The target is a 4-methyl-5(β-hydroxyethyl)-thiazole monophosphate biosynthesis protein from Mycoplasmatota, or possibly one domain of it: MKILVLVHNHFNDIELGTTLAILSKWPSISKITIYNPDSTIKQVVGQCNVLKLDVEHTFNFDEYDAIFIPGGKGAQTLRKDTKSIEIIKKFRANKQKYIFAICDAPNVLYENKIIDDNISYSSYPIDTPFLFGAKRTEALATVDGNIVTGRSPYATFEFAFKILETLFKNNLEEVAKYKKALKGE

The starting binder is a nanobody (VHH), numbered sequentially rather than by an antibody scheme: QVQLVESGGGLVQAGGSLRLSCAVSGRTSSILLMGWFRQAPGKEREFVATILWKAGNTLYADSVKGRFTISRDTAKNMVFLQMNSLKIEDTALYYCAVITGPPYSVSEILRGVDYWGQGTQVTVSS

Predicted complex (target, then binder):
């Protein structure tokens, strides 16, 4: 399982860092690539100025099984980044590939019809609810087929575990055991 | 660097209909919302209707709901306002607007406008 992380400056540090830390422990997740299509950007910095990540500018689409998009203030840059939107649309068009998005990123996916009114999803509750899709939920995380979404930075743990449950349906006992270990249980 | 050109304004009798058009040109790739606003003489500019450019979700001011319909043609970069059952109080200068990022709230939509047209006059007579 290989994951492309599409990220912009001012990403939410909690969402990106926690999700990647949880996913990276899973042995079947063999590659995680931090990516931004703008070749002038060498590093991205989180909105809290805690995480700084080097980014790659090219990737082989057929190599990756999933795309992950964190939220934060970086979602405003994503909204204006036509190259990034087209990449996400390409993943959405392939029914064998997964999309993981959290916070304000699922709102961007709805605004661009990557998520439509037939897809249930979680997203950050922006104060403009007329921008929401018909099947937006208030849940911390929502799974609809190959699309996993999270509501907020606080939702990141539930979101990350919904990703693992969705990717590794034959290993749900091991996922539950890992979740208990992270809780200190 | 977005240009907006409204057309279709004019004089109409109360109860009548009018259709406004807005052509959008320039750097259109980042449009989130298109909208219509209006300003009557001696009043502040007020929200009329908005449309989510790609997904098509709409929002209307209470004063026009059920009478006005916003629509768009994304291939032609056009926005329209169909105004039915016009009232004297609909008399105003009507502005097309572009919003490139989500407003903080519905009440803040006016503050979120990035580009304005020059306006087209609508006058409703008895």

The site combines helical target residues, including Q76, R79, Y110, E111, N112, F130 and L131, with loop residues such as D127, T128 and F132. Every structure and binding effect described here is computed rather than measured. Each mutant is made from the running best, initially the starting design, and compared with it.

## T50->Y

With T50->Y in CDR2, predicted binding gets far worse. The threonine rests against target F130, whereas the tyrosine makes no lasting contact. Aromatic rings often pair well, but this position probably lacks room for one.

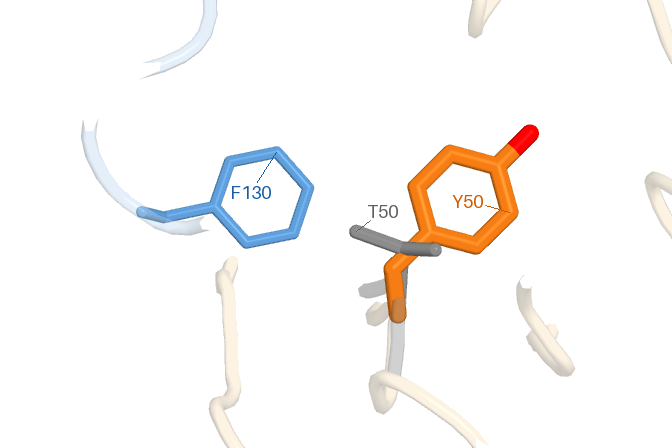
T50->Y beside target F130, with the old side chain gray, the new one orange and target residues blue. These views use one predicted model apiece and draw its polar contacts as dashes; only those that persist from model to model count as bonds in the text.

## N57->V

Between the running best and the N57->V mutant, the former is predicted to bind far better. N57, in CDR2, lies against target Y110 and hydrogen-bonds to it and to the backbone of F130 and F132. Valine has no polar group to replace the amide, which may explain why the mutant finds no reliable binding pose.

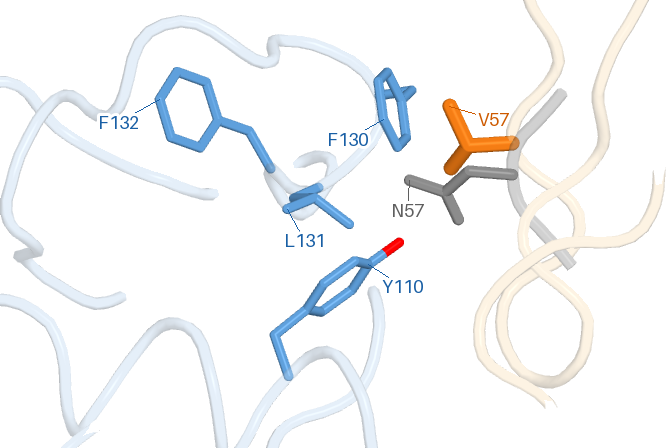
N57->V with target Y110, F130, L131 and F132.

## P103->T

Predicted affinity falls sharply after P103->T in CDR3. The proline packs against target T128, while the mutant cannot be placed with confidence. Proline restricts the backbone, so its removal may loosen the loop as well as cost a contact.

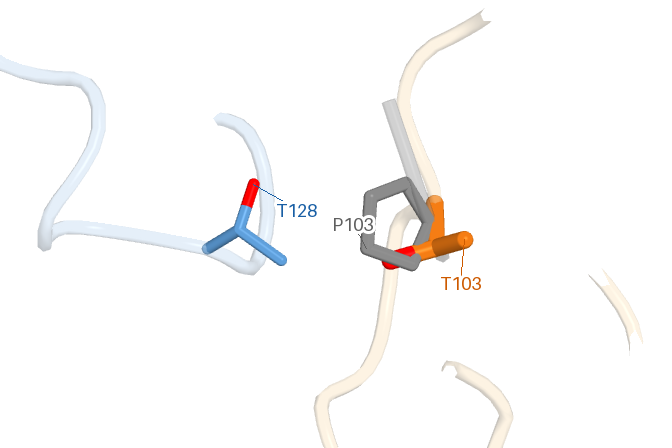
P103->T beside target T128.

## N57->S

For N57->S, modelled binding becomes much weaker, and no dependable pose emerges. Serine is polar, but its short hydroxyl probably cannot bridge target Y110 and the F130 and F132 backbone as the amide does.

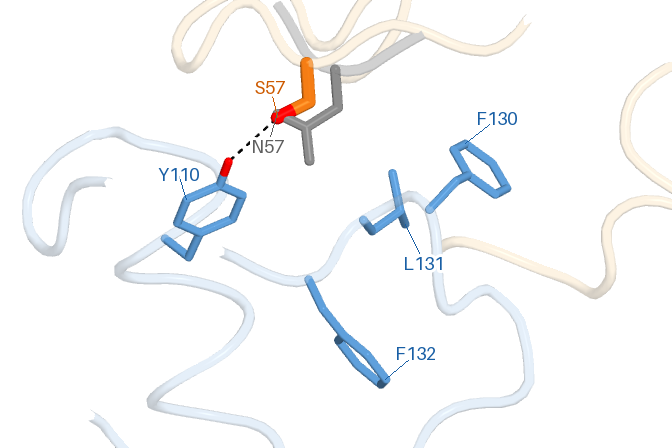
N57->S with target Y110, F130, L131 and F132.

## N57->L

Set against the N57->L mutant, the running best is by far the better predicted binder. Leucine approximates asparagine's shape without its hydrogen bonds, and the pose is again uncertain. Filling the space beside target Y110 appears insufficient.

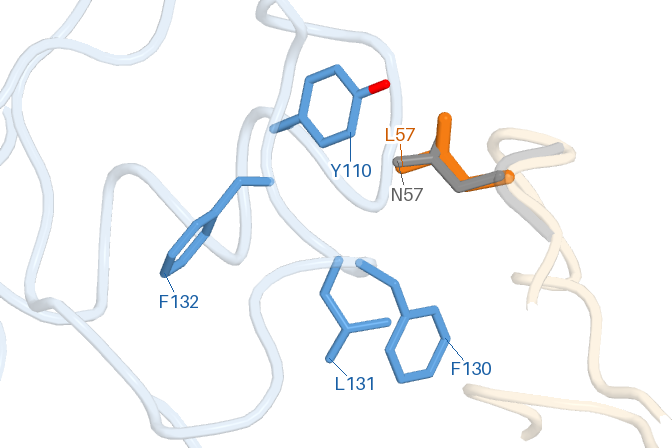
N57->L, laid onto the earlier design's pose, with target Y110, F130, L131 and F132.

## L59->V

Computed affinity drops steeply following L59->V in CDR2. The leucine helps enclose target F130, and the mutant has no well-defined pose. Valine is also hydrophobic, but may be too short to reach the ring.

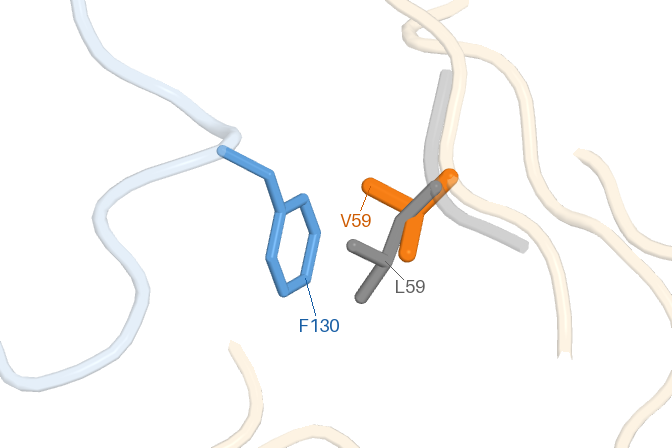
L59->V beside target F130.

## S29->V

With S29->V in CDR1, predicted binding improves. The serine only grazes target T82 and the valine has no stable contact, so direct packing does not explain the gain. Binder S30 acquires a hydrogen bond to the target R79 backbone, while binder L52 loses contact with target E111; a small shift of the loop may be responsible. This mutant becomes the running best.

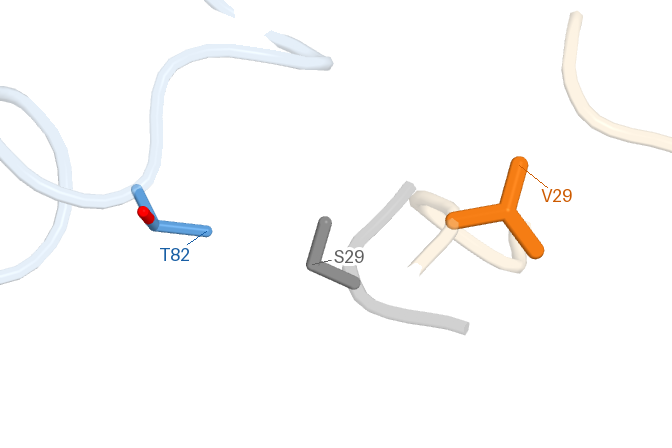
S29->V near target T82.

## S105->T

Neither the running best nor the S105->T mutant has a clear advantage in predicted binding. In these models, both side chains at this CDR3 position merely brush target D127 and T128. Binder Y104 gains a hydrogen bond to target Q76 and packing against I126, without evident benefit. S105 is retained.

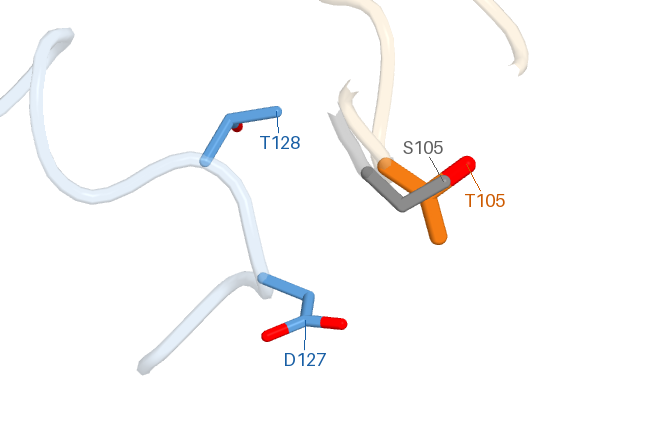
S105->T with target D127 and T128.

## T58->S

Predicted affinity decreases after T58->S in CDR2. The threonine has only a glancing contact with target F130, and the serine has no persistent one. So small a change hardly explains the result, although β-branched threonine may steady the strand between binder N57 and L59.

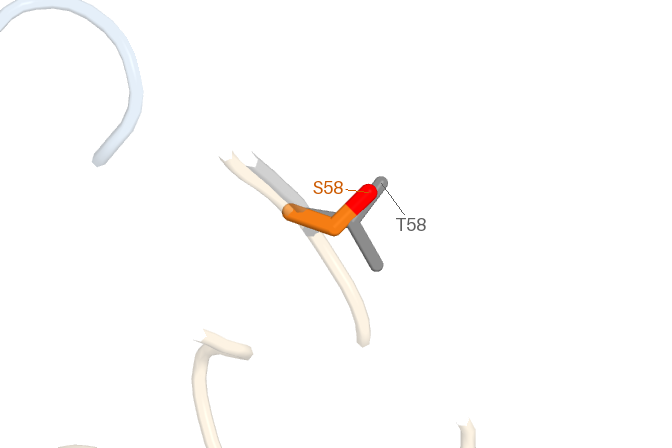
T58->S, with no target residue close enough to be drawn.

## L33->F

For L33->F in CDR1, computed binding deteriorates greatly. The leucine sits against target F130 and L131, whereas the mutant yields no trustworthy pose. The larger, rigid ring presumably crowds a hydrophobic patch that leucine already fits.

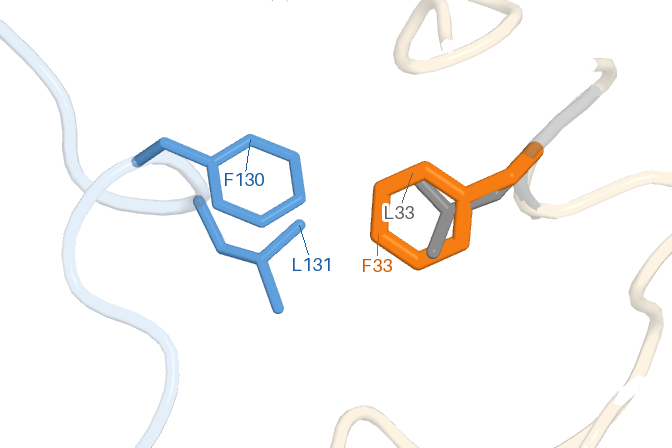
L33->F with target F130 and L131.

## A55->V

Of the running best and the A55->V mutant, the mutant is the better predicted binder. In CDR2, alanine touches target Y110, while valine reaches both Y110 and E111. Its extra methyl groups plausibly fill spare room, although binder L52 and N57 lose packing against Y110, and binder I109 against target F130. V55 joins V29 in the running best.

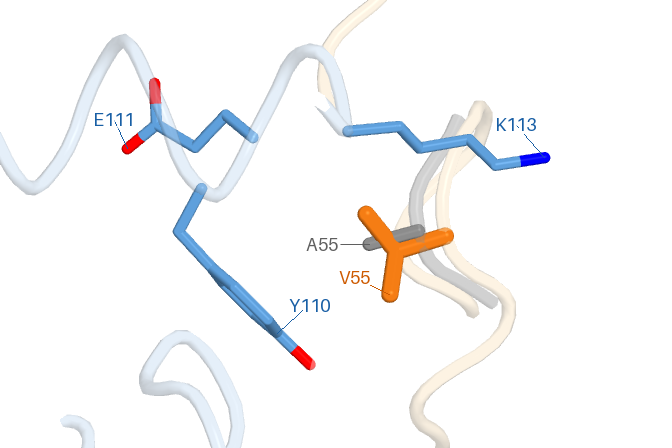
A55->V with target Y110, E111 and K113.

## P102->R

Modelled affinity increases following P102->R in CDR3. The proline contacts only target R79. Arginine keeps that contact, extends along target N107, I126 and L131, forms a salt bridge with E111 and hydrogen-bonds to the side chain and backbone of T128. Its own backbone bonds to target Q76.

A long aliphatic stem with a charged tip suits this mixed surface, apparently outweighing the nearby positive charge of R79. Elsewhere, binder L52 and V106 regain target E111 and F130 respectively, binder P103 stops packing against target T128, and binder K54 approaches target K89. R102 is carried forward.

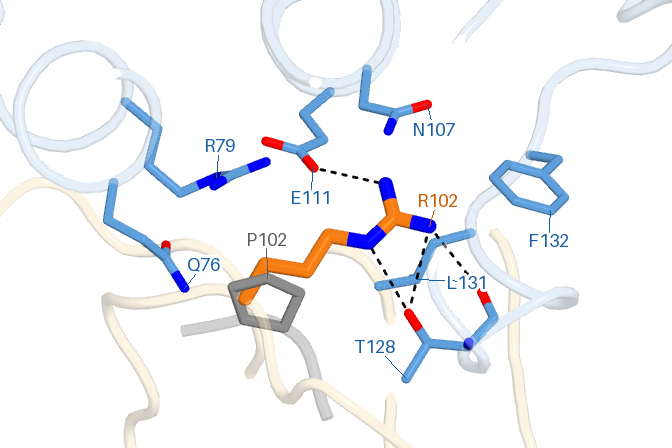
P102->R with target Q76, R79, N107, E111, T128, L131 and F132.

## K54->I

With K54->I in CDR2, predicted binding stays about where it was. The lysine touches and hydrogen-bonds to target N112, but lies near the like charge of K89. Isoleucine gives up both the bond and the repulsion, and packs against N112 and K113. Binder S30 also loses its bond to target R79, and binder V106 its contact with F130. These effects may cancel, and K54 stays.

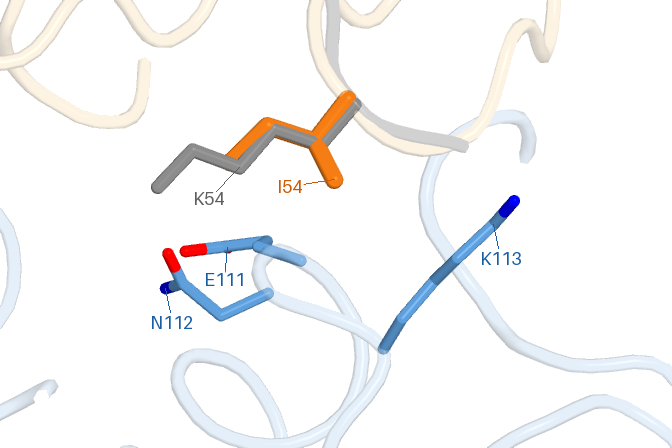
K54->I with target E111, N112 and K113.

## L32->V

Compared with the L32->V mutant, the running best is expected to bind much more strongly. The CDR1 leucine packs against target E111, whereas valine only skims R79 and E111. Binder L52 also loses E111, and binder R102 leaves target N107 and trades its E111 salt bridge for one with target D104. Binder P103 gains a contact with target L131. The leucine thus seems to organize its neighbours around E111.

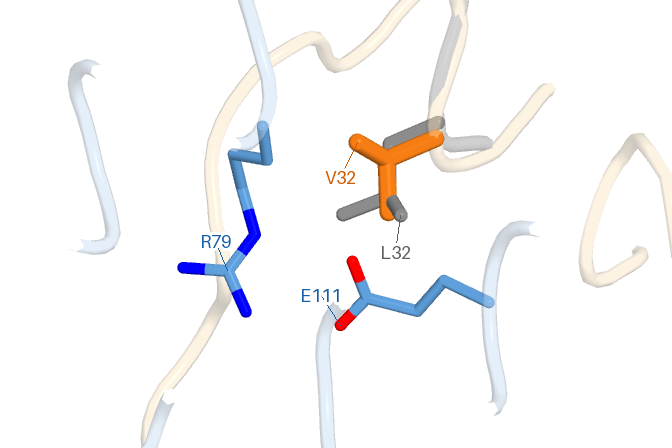
L32->V with target R79 and E111.

## N57->W

Predicted affinity declines markedly after N57->W. Tryptophan still hydrogen-bonds to target Y110, but not to the F130 and F132 backbone. Binder T50 and L52 lose target F130 and E111 respectively, while binder T100 gains K80. Together with the valine, serine and leucine mutants, this suggests that the position needs a compact amide able to engage the target backbone.

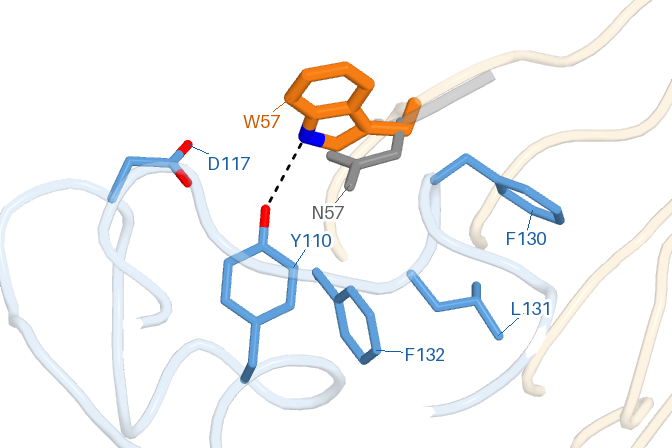
N57->W with target Y110, D117, F130, L131 and F132.

## The final design

The best design overall carries S29->V, A55->V and P102->R: QVQLVESGGGLVQAGGSLRLSCAVSGRTVSILLMGWFRQAPGKEREFVATILWKVGNTLYADSVKGRFTISRDTAKNMVFLQMNSLKIEDTALYYCAVITGRPYSVSEILRGVDYWGQGTQVTVSS

It is predicted to bind far better than the starting nanobody, and its interface is modelled with confidence.

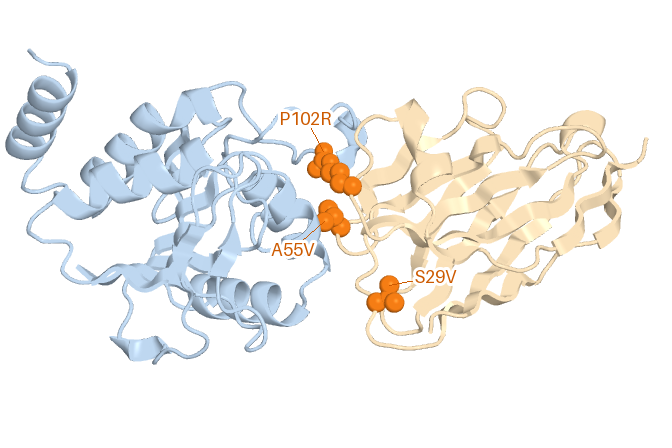
The final complex, with the target pale blue, the binder pale orange and side chains that differ from the start as orange spheres.

## What the target wants

Around target F130, the predictions favor a closely fitted enclosure of binder L33, T50 and L59, completed by V106 and I109. Beside it, they favor asparagine at binder position 57, bonding to target Y110 and the F130 and F132 backbone. Around target Y110 and E111, they favor aliphatic packing from binder L32, L52 and V55, with the long, positive R102 linking target E111 and T128. Binder P103 and T58 are best retained, and valine is preferred to serine at 29, possibly for their effects on backbone shape. Positions 54 and 105 tolerate the substitutions tried.

The models argue against aromatic rings at binder positions 33 and 50, against shortening the leucines at 32 and 59, and against giving up the amide at 57.